Engineer: The target is the flagellar hook-length control protein FliK from Bacillaceae, possibly just one domain of it: MSCCPEPQIVTVTTCNTFNTDQAAGDTPPGPVLIFSQATGSPSGYVTLTNFNASGDDANVSTDSTGLNIIATANPDNSVTVYVESLQELYVFSSTTGIQVLGQVTVQAIQTSRP

The starting binder is an antibody Fv, numbered sequentially along each chain: VH: QVQLVQSGAEVKKPGASVKVSCKASGYTFTYYRMSWVRQAPGQGLEWMGVIYPNGDTAYAQKLQGRVTMTTDTSTSTAYMELRSLRSDDTAVYYCARIDGTLLDVWGQGTTVTVSS VL: DIQMTQSPSSLSASVGDRVTITCRASEDIGEHLSWYQQKPGKAPKLLIYAADKLQTGVPSRFSGSGSGTDFTLTISSLQPEDFATYYCQQYSNGITFGQGTKLEIK

Backbone model:
């Protein structure tokens, strides 16, 4: 056994449901924050699952204005993408005001010491 | 129907500023982002930036520090201000509504001429 | 920034011809690509989105294809009203337009 154990690779998994892009009270439609990392920016896999009941494609972006789209899924489909620097993720519909519902799974890859 | 009507043509000197307005009608203004795109004479389209009605903005890297985009929700109007004008800022400036991911409705364009 | 390169820069064609315009992205943009038509003195008009989906009201002679980095706009039988400048646009990371392809009467 070496004097310094090798770091372990672990996955921290989060799962967040979304039901968005409809106006609700004072909240307009548009990109909704569904993942935020307080410290660091690990790499990882993001899976967007767009449920069959959605009225349009769902999009995941890394910014609140929806300009940096990393994944798009049709209703009743899922897409997995690798992201080198996970910080914030937002979800929105391809058509403003059309409901999309589903989930986003984030599998952040981190290194731990044994 | 959905319509974007922009302010009139402007002639400016180098070093001045210009503020172009874009009046929206026929839809709920606060539901849609607004993008600005310019086109120099005989040239292609250049994206300038976007504003969400809640005040969030993103600007093209080339224009960062010189451009400010704002909205007035009470009048359903978007504004783009470009400062420290240079002759190469001479262009037609367009506002365009973003529907989800698409630039689906465009204003008629505003010609800004920067000359000494 | 993602750079979009169109080919050719200009093209001469006759009514009835099949025309193909290409667009290449500097990195993988999936299917997040739109095509626009612009006539002189007019604002651009959206033709194709999501690489291959036709916008409402656009004639079926227009079609799009491609994914990743290489994209194509095809006009199957050119009409007199199709002489214009065409732009591709990516919306995967920010917004970037190609330099345009001018389609002229031969």

How does it sit?

Analyst: All structures and changes in binding here are computed predictions, not laboratory measurements. Heavy W47, heavy V50 and light I95 gather around target L67, while light S92 and G94 form backbone hydrogen bonds with target I69 and L67. In CDR-H3, heavy D99 and G100 hydrogen-bond to target T96. Heavy R33, Y52 and D56 reach the target loops around P31 and T65, and light K53 forms a salt bridge with target D57.

Engineer: What happens with heavy R33Y and V50P together?

Analyst: The prediction is about level, so the starting design remains the baseline. Heavy R33 hydrogen-bonds to the backbone of target T65, whereas the tyrosine rests against target P31. Proline at heavy 50 touches target L67, as valine does. Heavy Y52 shifts its hydrogen bond from target P29 to T65, which may offset losing the arginine.

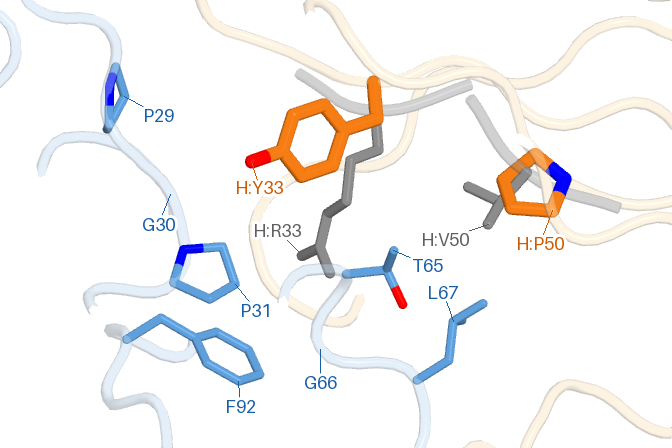
Heavy R33Y and V50P near target P31, T65 and L67, with old side chains gray, new ones orange and target residues blue. In every panel, a dashed line is a polar contact in that particular model; some don't hold up in repeat predictions, and the text doesn't count them.

Engineer: And heavy T101V, in CDR-H3?

Analyst: It comes out ahead in the prediction and becomes the baseline. Threonine lies against target F92. Valine keeps that contact, adds one with target S94 and makes a backbone hydrogen bond to it. The side chains have similar shapes, so replacing a hydroxyl with a methyl probably suits the aromatic neighbor and helps the loop settle.

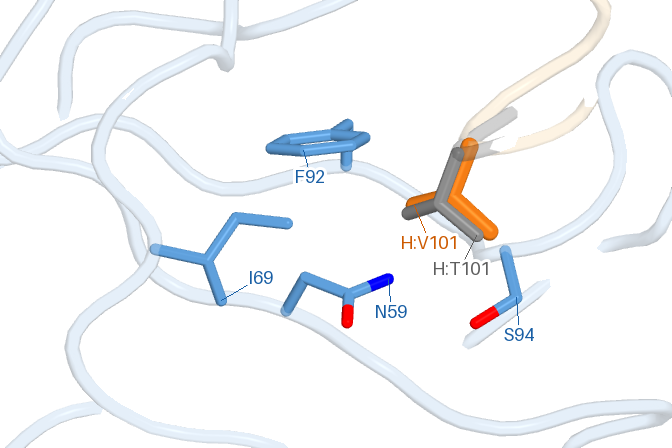
Heavy T101V with target N59, I69, F92 and S94.

Engineer: What about light G94S, in CDR-L3?

Analyst: The modelled interaction hardly changes, and the baseline keeps glycine. Both residues hydrogen-bond to target L67 from backbone to backbone, which needs no particular side chain.

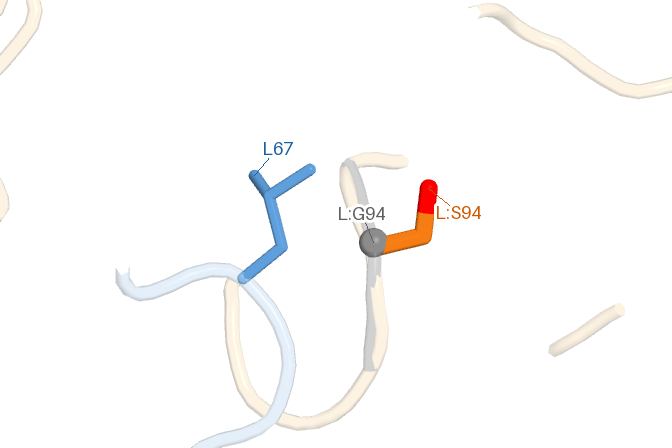
Light G94S beside target L67.

Engineer: How does light H32Y fare?

Analyst: This mutant comes out behind in the prediction, so histidine stays. In CDR-L1, it sits against target I69 and hydrogen-bonds to target T72. Tyrosine preserves both contacts and engages T72 more extensively, while light K53 loses a hydrogen bond to target N74. That bond also disappears with light G94S at no evident cost, so the contacts don't explain the decline.

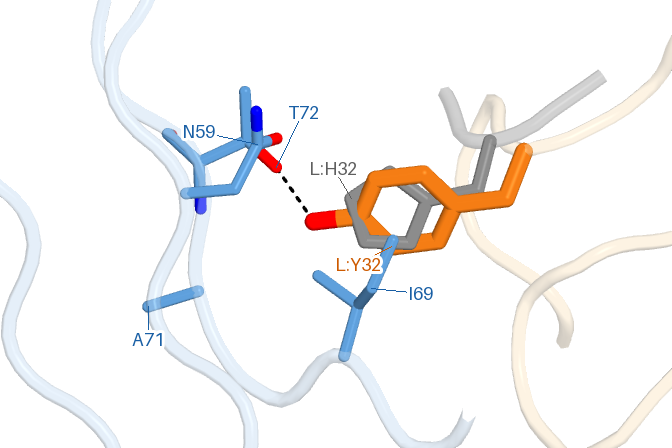
Light H32Y with target N59, I69, A71 and T72.

Engineer: Suppose heavy L102R is paired with light G30L.

Analyst: The modelled interaction gets much stronger, and both mutations enter the baseline. Heavy L102 only grazes target S94, but arginine, with its long reach and hydrogen-bond donors, bonds to the S94 backbone and to target T95. Light 30 goes from no consistent contact to brushing target I70. The arginine looks like the main contributor on this polar loop, though neither mutation appears alone.

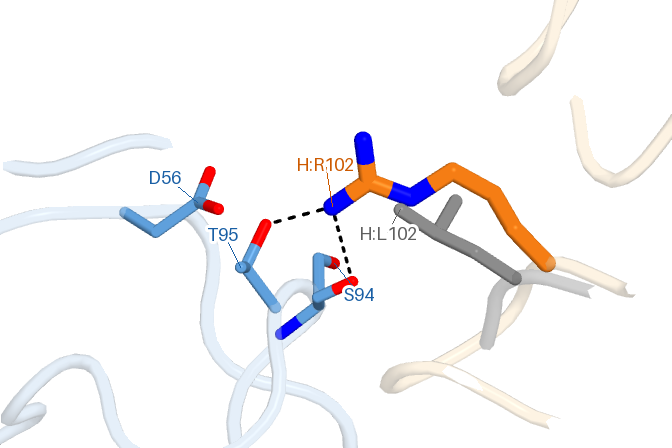
Heavy L102R with target D56, S94 and T95.

Engineer: What do heavy Y52N and D99N do?

Analyst: Together they come out ahead in the prediction and are carried forward. In CDR-H2, heavy Y52 leans on target P31 and T65. The smaller asparagine stays against T65 and hydrogen-bonds to the target S64 backbone, while heavy R33 now touches P31. Heavy N99 retains the bond to the target T96 backbone but loses the one to its side chain. A closer polar fit or the removal of a negative charge could be helping; the pair doesn't separate them.

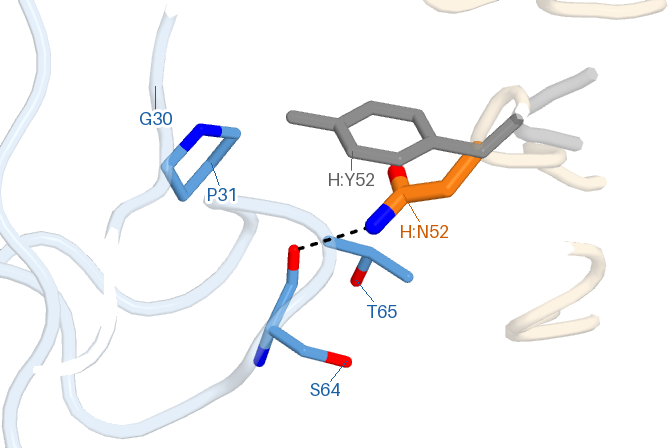
Heavy Y52N with target G30, P31, S64 and T65.

Engineer: Then heavy N52D with light G94E?

Analyst: There is little predicted difference, and neither is kept. Aspartate at heavy 52 loses the bond to the target S64 backbone, plausibly because it lacks asparagine's donor group, and only skims S64 and T65. Light E94 maintains the backbone bond to target L67. A new hydrogen bond from light N93 to target N68 may compensate.

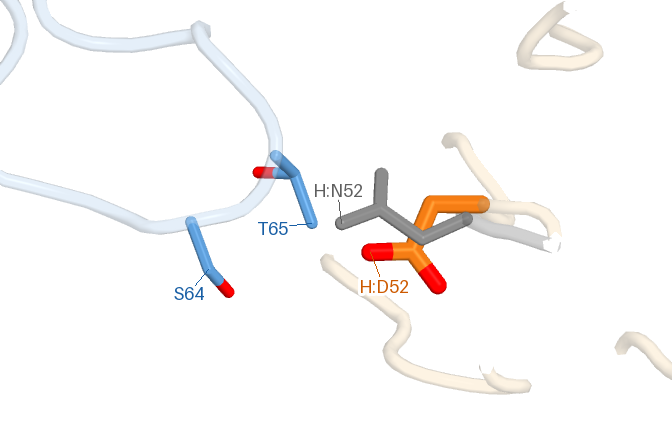
Heavy N52D beside target S64 and T65.

Engineer: How about heavy V101I with light G94T?

Analyst: The mutant ties in the prediction, leaving the baseline as it is. Isoleucine, another branched hydrophobic residue, reproduces valine's packing and backbone bond with target S94. Threonine at light 94 likewise preserves the backbone bond with target L67.

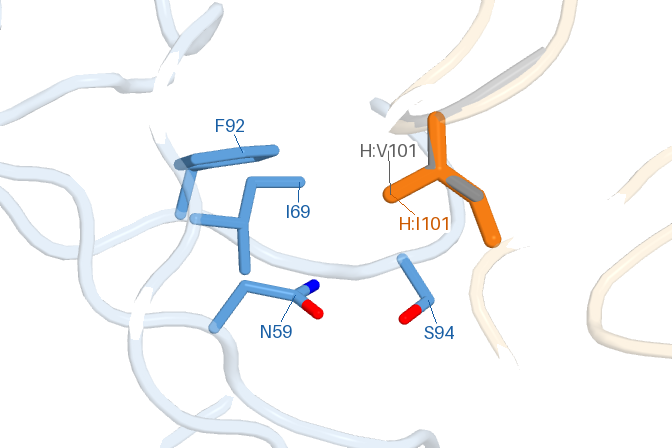
Heavy V101I with target N59, I69, F92 and S94.

Engineer: What follows from heavy G100E and light Y91S?

Analyst: The modelled interaction gets much weaker, and both are dropped. Heavy G100 bonds to target T96 through its backbone. Glutamate presses along target F92 through T96 and makes hydrogen bonds of its own, but heavy V101 loses its backbone bond to target S94. That suggests the added bulk displaces the loop. Serine at light 91 also gives up most of the tyrosine's contact with target I69, so either mutation may contribute.

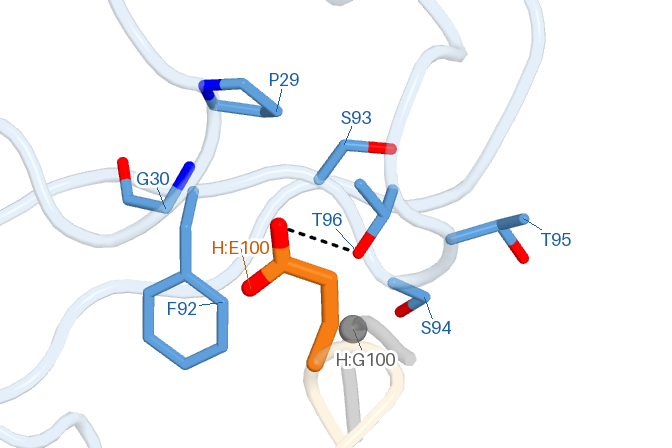
Heavy G100E with target P29, G30 and F92 through T96.

Engineer: And heavy Y32F, in CDR-H1?

Analyst: Predicted binding is essentially unchanged, so the baseline retains tyrosine. Either ring rests on target T96, which suggests the hydroxyl adds little.

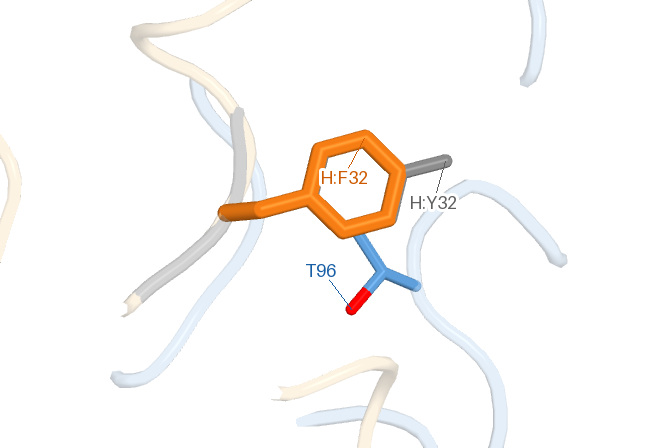
Heavy Y32F beside target T96.

Engineer: What does heavy G100R do alone?

Analyst: It comes out far behind in the prediction, and glycine stays. Arginine spreads over target P29 and F92 through T96, yet glycine's backbone bond to T96 is gone. Heavy V101 and R102 both lose their bonds to the target S94 backbone. Glycine probably allows a close approach between the loops that extra side-chain contact cannot replace.

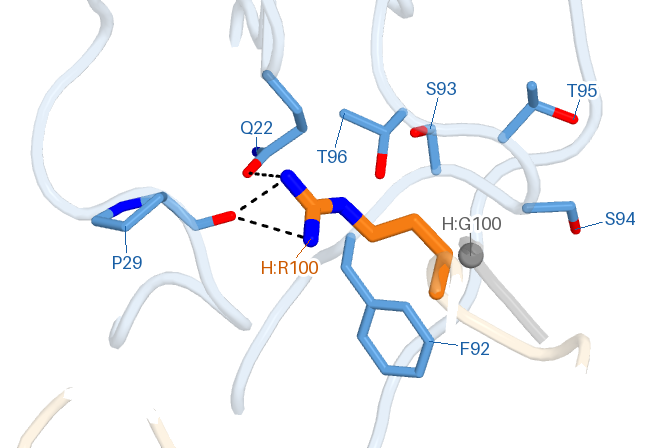
Heavy G100R with target Q22, P29 and F92 through T96.

Engineer: How does heavy V101I fare alongside light N93T?

Analyst: It is roughly even in the prediction, and the baseline stands. Isoleucine holds valine's contacts with target S94 and also reaches target F92, with no apparent benefit. Light 93 stays at the fringe of target L67 and N68 as either residue.

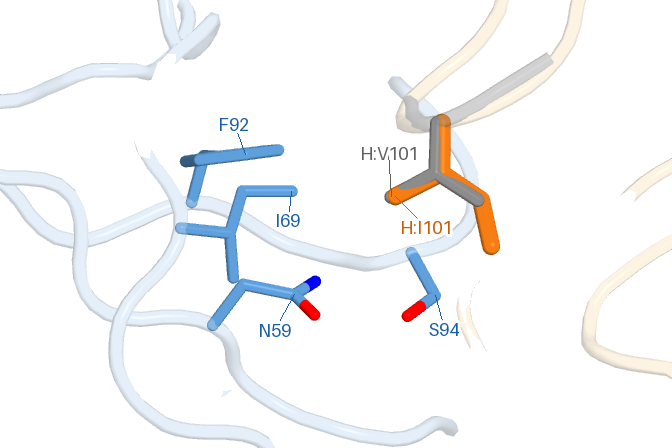
Heavy V101I among target N59, I69, F92 and S94.

Engineer: What about heavy Y31M and light G94M?

Analyst: The modelled interaction holds steady, and neither is adopted. Heavy Y31 hydrogen-bonds to the target G25 backbone and lies on target P29, whereas methionine makes only glancing contacts. Light M94 keeps the backbone bond and adds packing against target L67. A loss and a gain may cancel, or both may matter little.

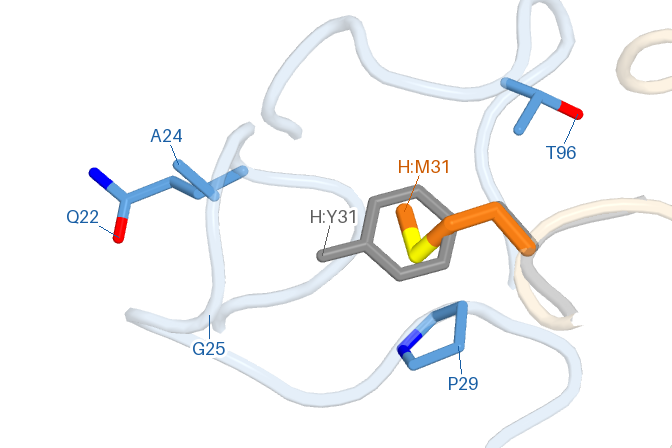
Heavy Y31M with target Q22, G25, P29 and T96.

Engineer: And heavy G100S with light S92G?

Analyst: The prediction puts this mutant far behind, so it is discarded. Heavy S100 keeps the backbone bond to target T96 and adds bonds to the backbone of target S93 and S94, but heavy V101 again loses its bond to S94. Light G92 retains the backbone bond to target I69. Even serine may be too large at heavy 100, although extra flexibility from light G92 could also hurt.

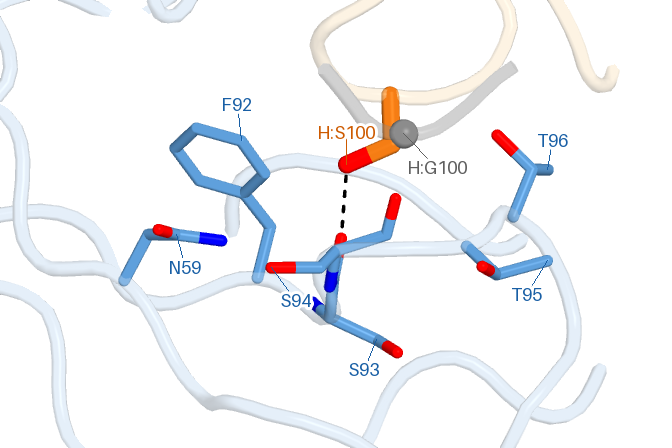
Heavy G100S with target N59 and F92 through T96.

Engineer: What is the effect of heavy V101S and R102Y?

Analyst: The modelled interaction gets weaker, and the baseline is retained. Serine loses valine's packing and backbone bond with target S94. Tyrosine only brushes target S94 and T95, where arginine makes hydrogen bonds. Light K53 also loses its salt bridge to target D57, and light Y91 its contact with target I69. The disturbance seems to spread beyond CDR-H3, though each mutation's share is unknown.

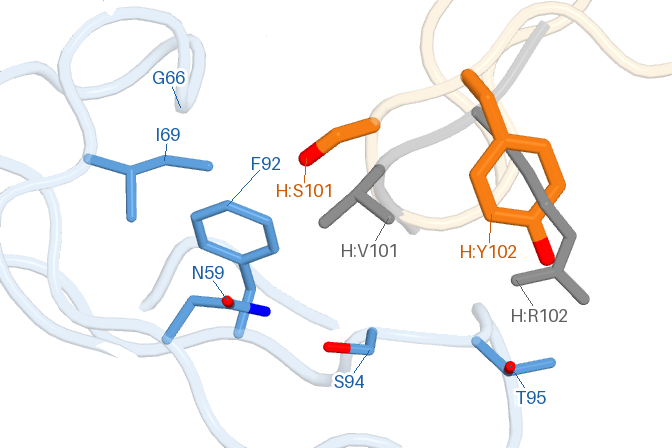
Heavy V101S and R102Y with target G66, I69, F92, S94 and T95.

Engineer: Which design is best overall?

Analyst: The one carrying heavy Y52N, D99N, T101V and L102R with light G30L. It comes out far ahead of the start in the prediction, with a confidently modelled interface: VH: QVQLVQSGAEVKKPGASVKVSCKASGYTFTYYRMSWVRQAPGQGLEWMGVINPNGDTAYAQKLQGRVTMTTDTSTSTAYMELRSLRSDDTAVYYCARINGVRLDVWGQGTTVTVSS VL: DIQMTQSPSSLSASVGDRVTITCRASEDILEHLSWYQQKPGKAPKLLIYAADKLQTGVPSRFSGSGSGTDFTLTISSLQPEDFATYYCQQYSNGITFGQGTKLEIK

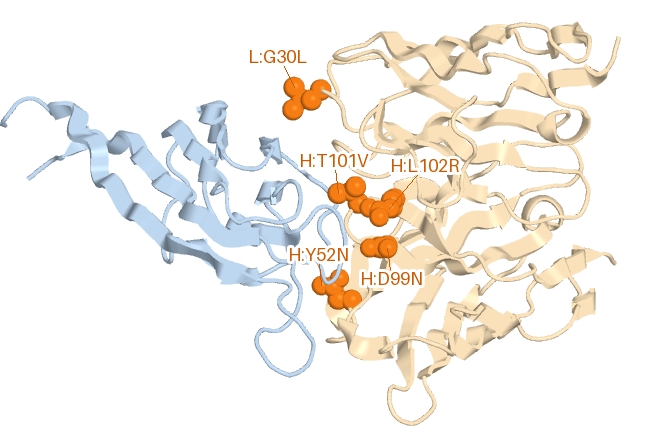
The whole final complex, with the target pale blue, the binder pale orange and side chains that differ from the start as orange spheres.

Engineer: So what does this target want from a binder?

Analyst: The predictions favor a CDR-H3 lying close along target S94 to T96, with glycine at heavy 100, a branched hydrophobic residue such as valine or isoleucine at heavy 101, and a long hydrogen-bond donor, arginine, at heavy 102. That arginine's gain is seen only together with light L30. Neutral amides at heavy 52 and 99 are also favored as a pair.

The preferred model surrounds target L67 with hydrophobic heavy W47, heavy V50 and light I95, sets the rings of light H32 and Y91 against target I69, and pairs positive light K53 with target D56 and D57. Light 92 and 94 bond through their backbones, and light 94 accepts varied side chains.

The predictions argue against adding a side chain at heavy 100, putting tyrosine at light 32, or combining serine and tyrosine at heavy 101 and 102. They favor preserving the backbone bond between heavy 101 and target S94 over gaining contacts at its expense.